Designing a Minibinder for a CesT-Family Chaperone

The starting design was a 65-residue minibinder modelled with its helix and third strand against a CesT-family type III secretion chaperone from Desulfovibrio. Every structure and effect described here was computed, and none was confirmed by experiment.

Target sequence: MDKKFCFDALAEEGFQPEIDEDGDISFLAGEISLSLILDEEDKDFFSLVCAFEVDDMDQLELFYSAASEASREYRIAKAYIGEIEDECFEIRFCVEGLATPELFRSNLRRYVELLLDMQESVFDACEEDDTDAE

Starting design: MIEIEKIGEDEEYAYFLVRVRAGDESVVYRLRVPRDASDEVVYRRALKRAKLLFSQRRRFEARLQ

The predicted pose of the binder on its target:
Amino acid sequence: MDKKFCFDALAEEGFQPEIDEDGDISFLAGEISLSLILDEEDKDFFSLVCAFEVDDMDQLELFYSAASEASREYRIAKAYIGEIEDECFEIRFCVEGLATPELFRSNLRRYVELLLDMQESVFDACEEDDTDAE
Amino acid sequence: MIEIEKIGEDEEYAYFLVRVRAGDESVVYRLRVPRDASDEVVYRRALKRAKLLFSQRRRFEARLQ
């Protein structure tokens, strides 16, 4: 898929996409920020990413566990820990794979909705374990 | 400013609609908590989730500069 095709597909769904400083397609789904990443050398590839920075290092192991469980629970989507820094870490949610333009377009909204559901599930799990005994 | 409205519940969870406004920034989202969670737990989780959403939004906007 080329960038113009994917950009136009997102616009047709009402997402109001923009090209960011890295040349990736950025957009909002409700309150959640998403990026669509393509590969110039693999025209079938796409990666739809949602990421957050968590600034509580005490939760790192909890997020590892929650990400693993969510990846077992959701089809075609995955959750994982991204970059780890001294005082924060990144939690990432991703739908990526190979698709024809037609298959991508017909499933675009489904991919977005999977990521929205997955990120909510992970954060719910991490909040329940952190503070609910009180 | 934060407004939390209970919008439903099931056997395990209570559901809330949360509206948070901080200066020029605002978010509206749904929050799920254990059904027996105290008001203090609900409030604390609402603020924690809002912080994550605001931080993500700022990073998103910064990348469009």

From the binder's helix, Leu52 packed against target Val54 and Phe123, Gln56 hydrogen-bonded to the backbone of target Ser33 and Ala51, and Phe60 lay across target Ser26, Phe27, Leu28 and Ser33. Around them, binder arginines and lysines paired with the target's acidic side chains. On the strand, binder Val27 and Val28 met target Glu31. Each trial was made from, and compared with, the best design so far, called the parent.

1. Glutamine in place of Arg45 and phenylalanine in place of Arg63 weakened predicted binding. In the parent, these helix arginines had formed salt bridges, Arg45 with target Asp132 and Arg63 with target Asp20 and Asp22. The variant could not be placed reliably, plausibly because it had lost charge pairing toward both ends of the helix.

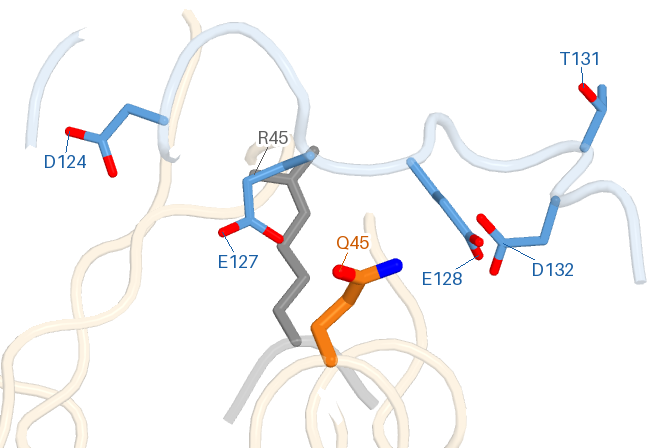
Glutamine (orange) in place of binder Arg45 (gray), with target residues including Glu127, Glu128 and Asp132 in blue. Only one of the repeated predictions is pictured each time, with dashes for its possible hydrogen bonds; some don't hold up in repeat predictions, and the text doesn't count them.

2. The predicted change in binding for leucine in place of Val27 was an increase. Both side chains rested against target Glu31 from the third strand, so no new partner explained the gain, although the longer leucine may have fitted more closely. This variant became the parent.

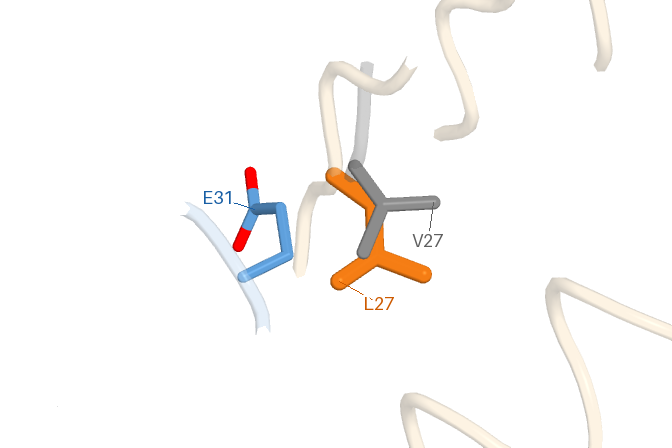
Leucine in place of binder Val27, beside target Glu31.

3. With arginine in place of Leu27, modelled binding was far worse. Leucine had packed against target Glu31, and the variant had no dependable pose. Despite its acidic neighbour, this position apparently suited an aliphatic side chain better than a long, charged one.

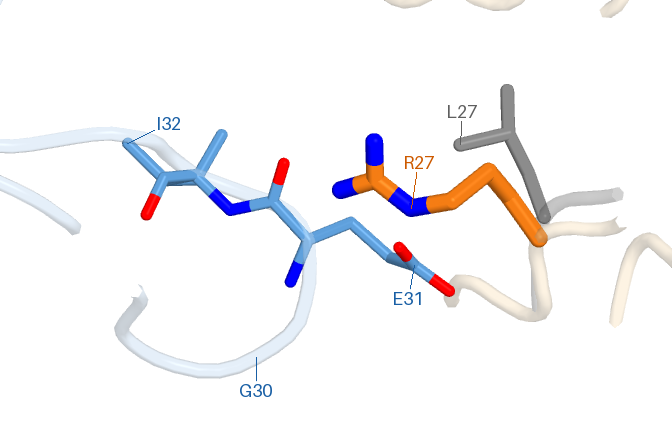
Arginine in place of binder Leu27, overlaid on the parent's pose near target Gly30, Glu31 and Ile32.

4. The result for alanine in place of Leu52 was that predicted binding deteriorated. Leucine had reached from the helix to target Phe123, whereas alanine only grazed that ring and target Phe52. New contacts elsewhere, including a salt bridge from binder Lys48 to target Asp56, seemingly could not replace the hydrophobic packing.

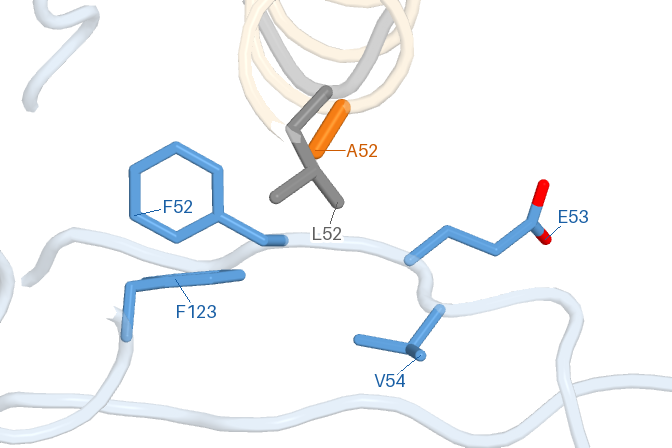
Alanine in place of binder Leu52, with target Phe52, Val54 and Phe123.

5. Alanine in place of Phe60 left computed binding about as it was. The ring's packing across target Ser26, Phe27, Leu28 and Ser33 shrank to a faint touch on Ser33, while binder Arg63 gained a salt bridge to target Glu21 and stopped packing against Asp20. Either the ring contributed little or this adjustment offset its loss. The parent was kept.

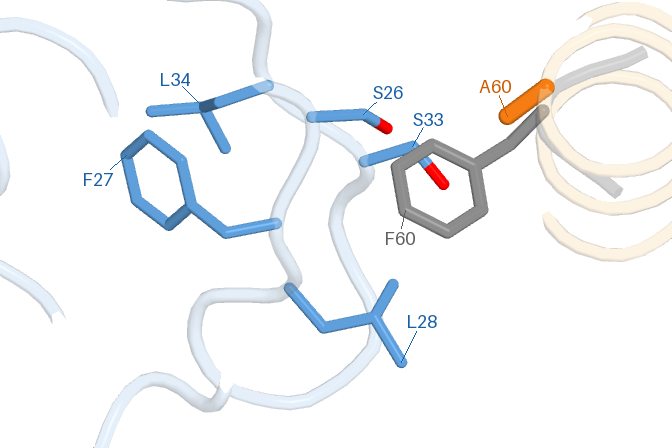
Alanine in place of binder Phe60, with target Ser26, Phe27, Leu28 and Ser33.

6. For arginine in place of both Tyr43 and Phe60, the prediction was an increase in binding. Helix position 43 made no lasting target contact before or after. Arg60 still packed against target Leu28 and Ser33, and added a salt bridge to Glu18 and a hydrogen bond to Ser26. That made it the likelier contributor, although the mutations were not separated. Both were carried forward.

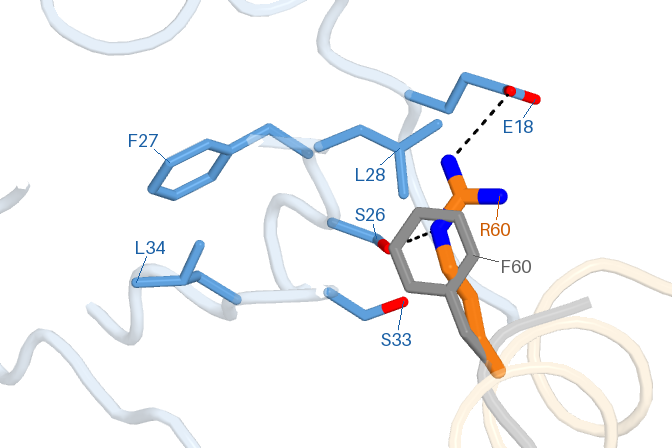
Arginine in place of binder Phe60, with target Glu18, Ser26, Leu28 and Ser33.

7. With leucine in place of Val41, asparagine in place of Arg49 and tyrosine in place of Arg60, predicted binding was far worse. Along the parent's helix, Val41 had lain against target Asp129, Arg49 had brushed target Phe123 and Glu127, and Arg60 had paired with target Glu18. No reliable pose emerged. Removing two positive charges may have hurt, but no single mutation could be blamed.

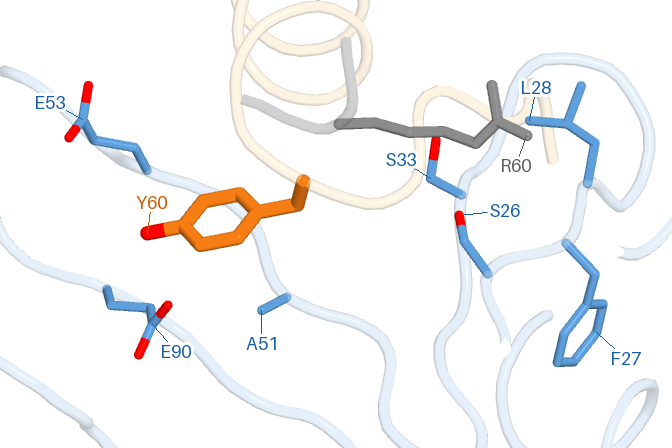
Tyrosine in place of binder Arg60, overlaid on the parent's pose with target Ser26, Phe27, Leu28 and Ser33.

8. The outcome for isoleucine in place of Leu52, alanine in place of Ser55 and tyrosine in place of Arg60 was poorer modelled binding. Ile52 packed against target Phe52 and Phe123 instead of Val54 and Phe123, and Ala55 gave up a marginal contact with target Glu53. Tyr60 covered the patch around target Leu28 but lacked arginine's bonds to Glu18 and Ser26, one possible cause. Binder Arg32 also lost hold of target Glu120, though other polar contacts appeared.

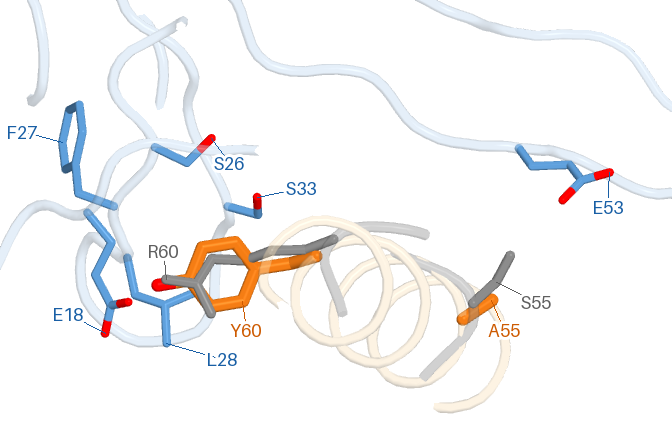
Tyrosine in place of binder Arg60 and alanine in place of Ser55, with target Glu18, Ser26, Leu28 and Glu53.

9. What glutamine in place of Arg57 did to predicted binding was weaken it. The helix arginine had formed a salt bridge with target Glu31, which the shorter, neutral glutamine scarcely reached. This single mutation suggested that the charge pair mattered.

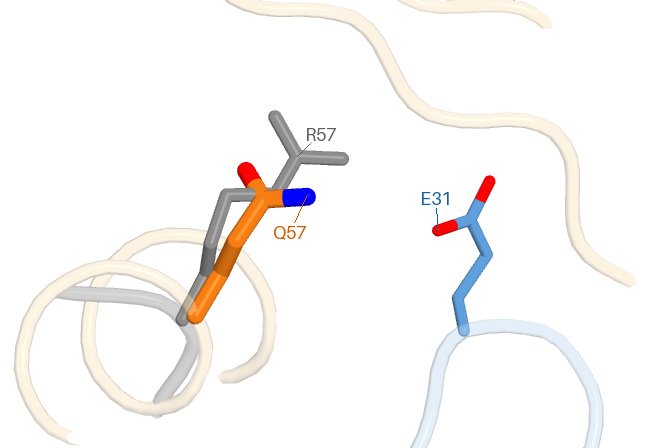
Glutamine in place of binder Arg57, beside target Glu31.

10. The computed change for arginine in place of Lys6, threonine in place of Val41 and alanine in place of Ser55 was an increase in binding. Position 6, on the first strand, had no consistent target contact, and Ala55 again lost the light touch on target Glu53. Threonine, similar to valine in size but bearing a hydroxyl, exchanged packing against target Asp129 for a hydrogen bond to Asp132. That bond may have helped, but was not tested alone. All three mutations entered the parent.

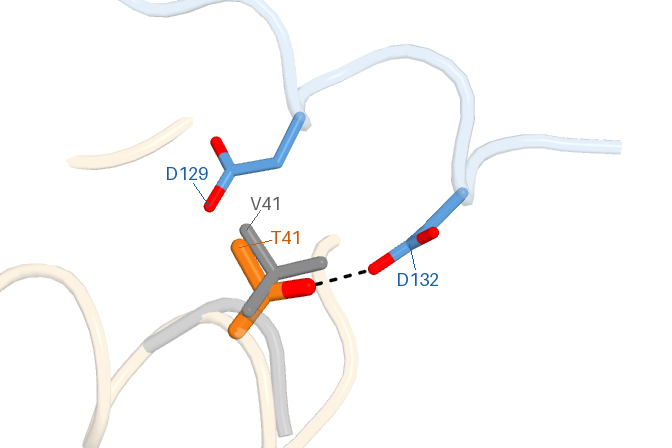
Threonine in place of binder Val41, with target Asp129 and Asp132.

11. With methionine in place of Arg32, lysine in place of Arg44 and valine in place of Leu53, expected binding was far worse. On the third strand, Met32 lost the salt bridges to target Glu120 and Asp124. On the helix, Lys44 failed to keep the bridge to target Asp132, while Val53 still packed against target Glu31. The lost charge pairs were the likeliest explanation.

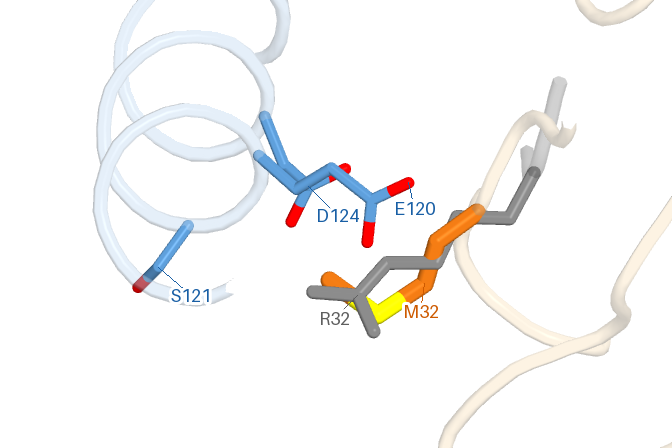
Methionine in place of binder Arg32, with target Glu120, Ser121 and Asp124.

12. The result for glutamate in place of Arg45, lysine in place of Arg49 and arginine in place of Gln56 was that predicted binding deteriorated sharply. Arg45 had paired with target Glu127, Arg49 had contacted target Phe52 and Gln119, and Gln56 had bonded to the target backbone. The variant's placement was uncertain, so repulsion at position 45 and crowding at 56 remained conjectures.

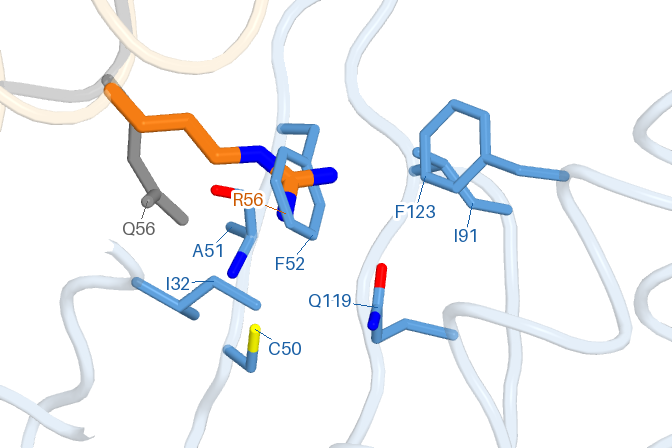
Arginine in place of binder Gln56, overlaid on the parent's pose with target Ile32, Cys50, Ala51 and Phe52.

13. Glutamate in place of Lys48 and arginine in place of Lys51 greatly weakened modelled binding. These helix lysines had paired with target Glu127 and Asp55, respectively, and the variant had no trustworthy pose. Reversing a charge beside an acidic surface seemed more disruptive than exchanging one basic residue for another, though neither mutation was isolated.

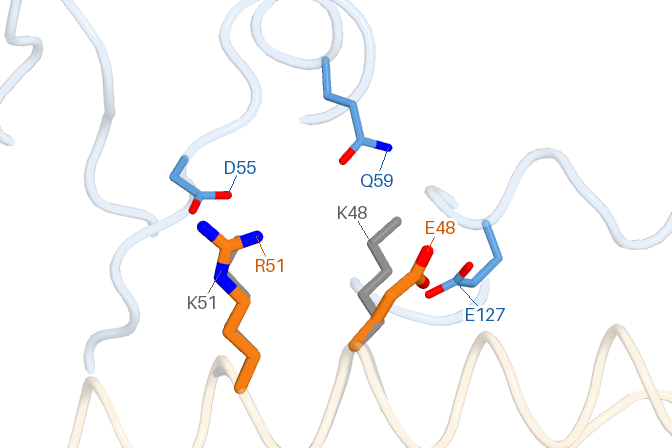
Glutamate in place of binder Lys48 and arginine in place of Lys51, overlaid on the parent's pose with target Asp55, Gln59 and Glu127.

14. For lysine in place of Arg60, the prediction was a decrease in binding. Lysine kept the salt bridge to target Glu18 and packed over the neighbouring patch, but lost the hydrogen bond to target Ser26. Arginine's broad guanidinium group apparently offered more than charge, because it could engage both partners at once.

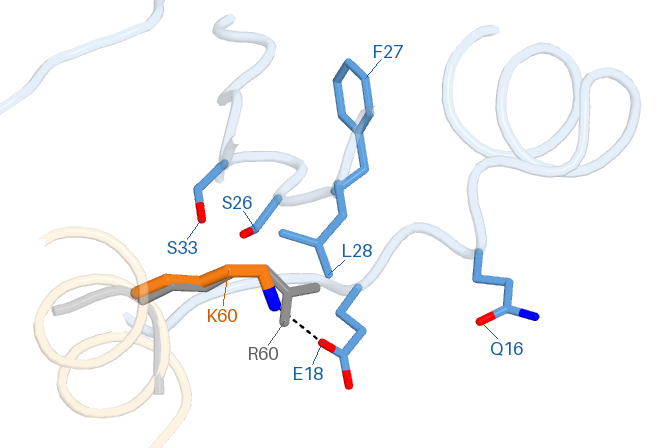
Lysine in place of binder Arg60, with target Glu18, Ser26, Leu28 and Ser33.

15. With proline in place of Arg32 and asparagine in place of Arg63, computed binding was worse. Pro32 still touched target Glu120 but formed no salt bridges, and proline generally suits strands poorly. Asn63 retained the backbone hydrogen bond to target Glu21 while losing the bridges to Asp20, Glu21 and Asp22. New contacts from other binder residues to target Asp124 and Glu127 apparently did not compensate.

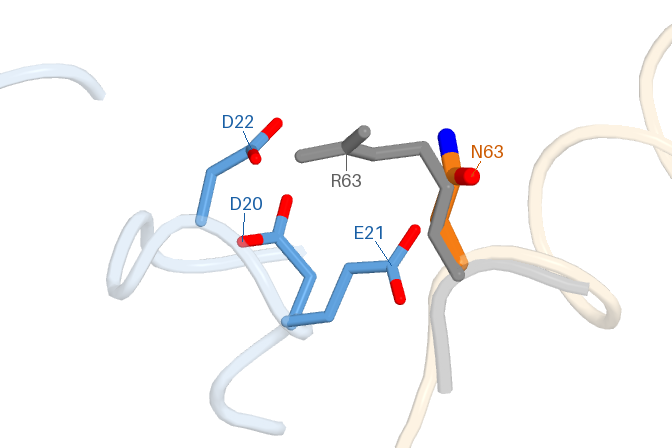
Asparagine in place of binder Arg63, with target Asp20, Glu21 and Asp22.

16. The outcome for arginine in place of Leu53 and serine in place of Arg57 was a steep fall in predicted binding. Both helix residues had engaged target Glu31, leucine by packing and arginine by a salt bridge. The variant could not be positioned with confidence, suggesting that an arginine one turn earlier was no substitute for that arrangement.

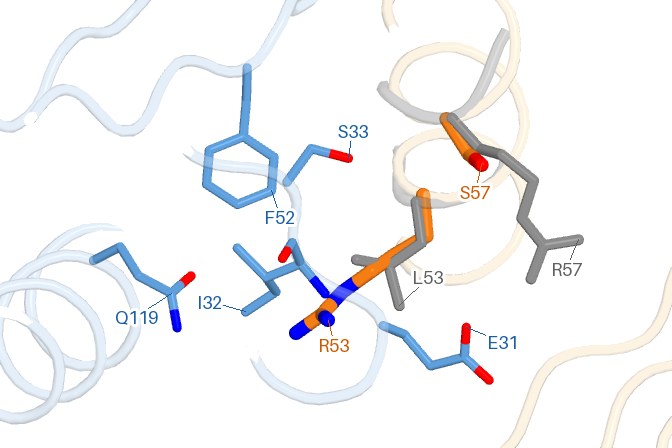
Arginine in place of binder Leu53 and serine in place of Arg57, overlaid on the parent's pose with target Glu31, Ile32 and Ser33.

17. Arginine in place of Val28 and alanine in place of Gln56 weakened expected binding. The strand's hydrogen bond from position 28 to target Glu31 survived, being made by the binder's backbone. Ala56, however, only skimmed target Ser33, Ala51 and Phe52, where glutamine had bonded and packed, and so was the more probable cause.

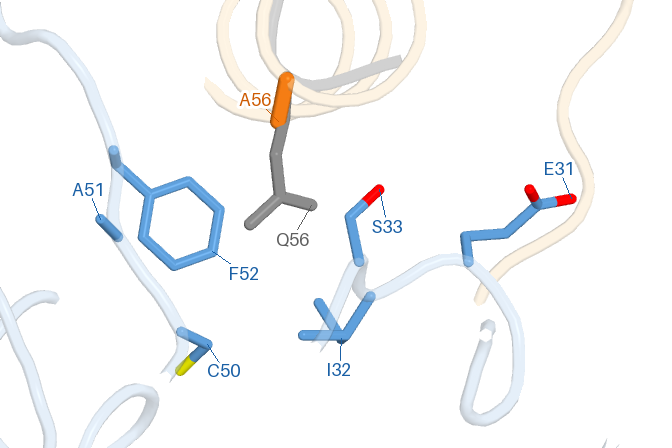
Alanine in place of binder Gln56, with target Ser33, Ala51 and Phe52.

18. The predicted change in binding for serine in place of Gln56 was a decrease. The hydrogen bonds to the backbone of target Ser33 and Ala51 disappeared, as did the packing against target Phe52. Although polar, serine was presumably too short to do the work of glutamine's amide.

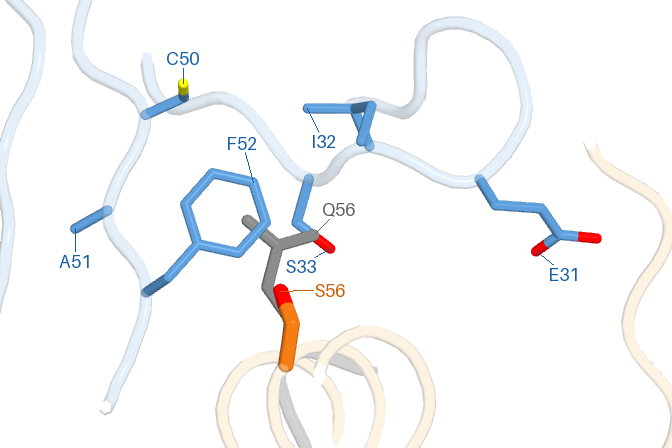
Serine in place of binder Gln56, with target Ser33, Ala51 and Phe52.

19. With isoleucine in place of Leu52, modelled binding was essentially unaffected, and the parent was kept. Isoleucine retained contact with target Phe123 and added target Phe52. Elsewhere, binder Lys48 gained a hydrogen bond to target Gln59, and binder Leu53 ceased packing against target Glu31. This tolerance, together with the acceptance of Ala55 in trial 10, pointed to Tyr60 as the likely liability in trial 8.

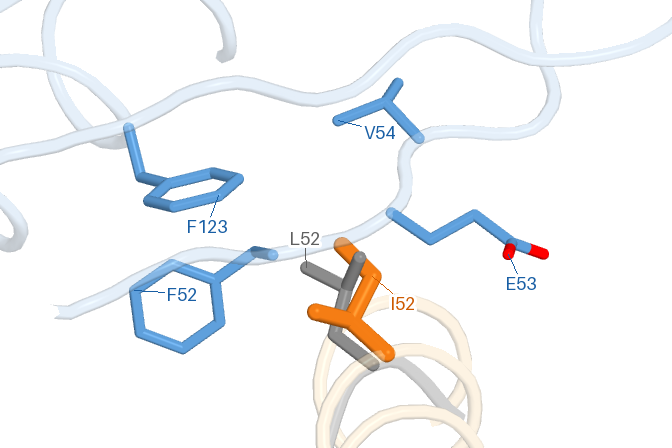
Isoleucine in place of binder Leu52, with target Phe52, Val54 and Phe123.

The best design overall came from trial 10 and was predicted to bind far better than the start. It carried Leu27 from trial 2, Arg43 and Arg60 from trial 6, and Arg6, Thr41 and Ala55 from trial 10.

Final design: MIEIERIGEDEEYAYFLVRVRAGDESLVYRLRVPRDASDETVRRRALKRAKLLFAQRRRREARLQ

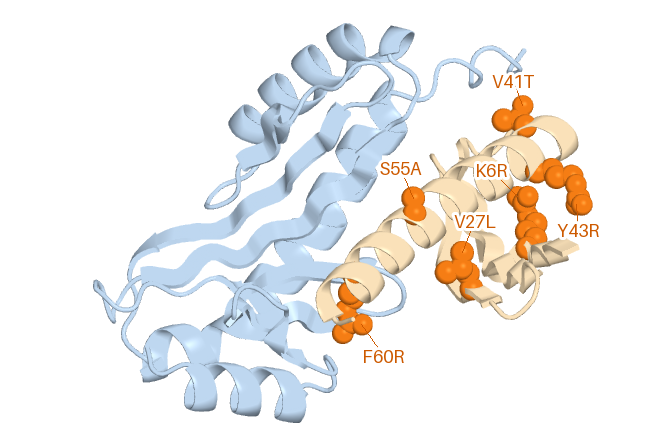
The final complex, with the target pale blue, the binder pale orange and side chains that differ from the start as orange spheres.

Against this acidic target, the predictions favored a binder with basic side chains surrounding a small uncharged centre. In that centre, position 56 was best served by glutamine, which reached the backbone of target Ser33 and Ala51, and position 52 by leucine or isoleucine against target Phe123. Target Glu31 was best met by leucine at 27 and arginine at 57. At 60, the predictions favored arginine, spanning target Glu18 and Ser26, over lysine and probably over aromatic rings.

Combined mutations gave less direct support to arginines at binder positions 32, 44, 45 and 63, lysine at 48 and threonine at 41, all facing target carboxylates. The changes to avoid, by these predictions, were shortening the side chains at 52 or 56, putting arginine at 27, and neutralizing or reversing the binder's paired positive charges.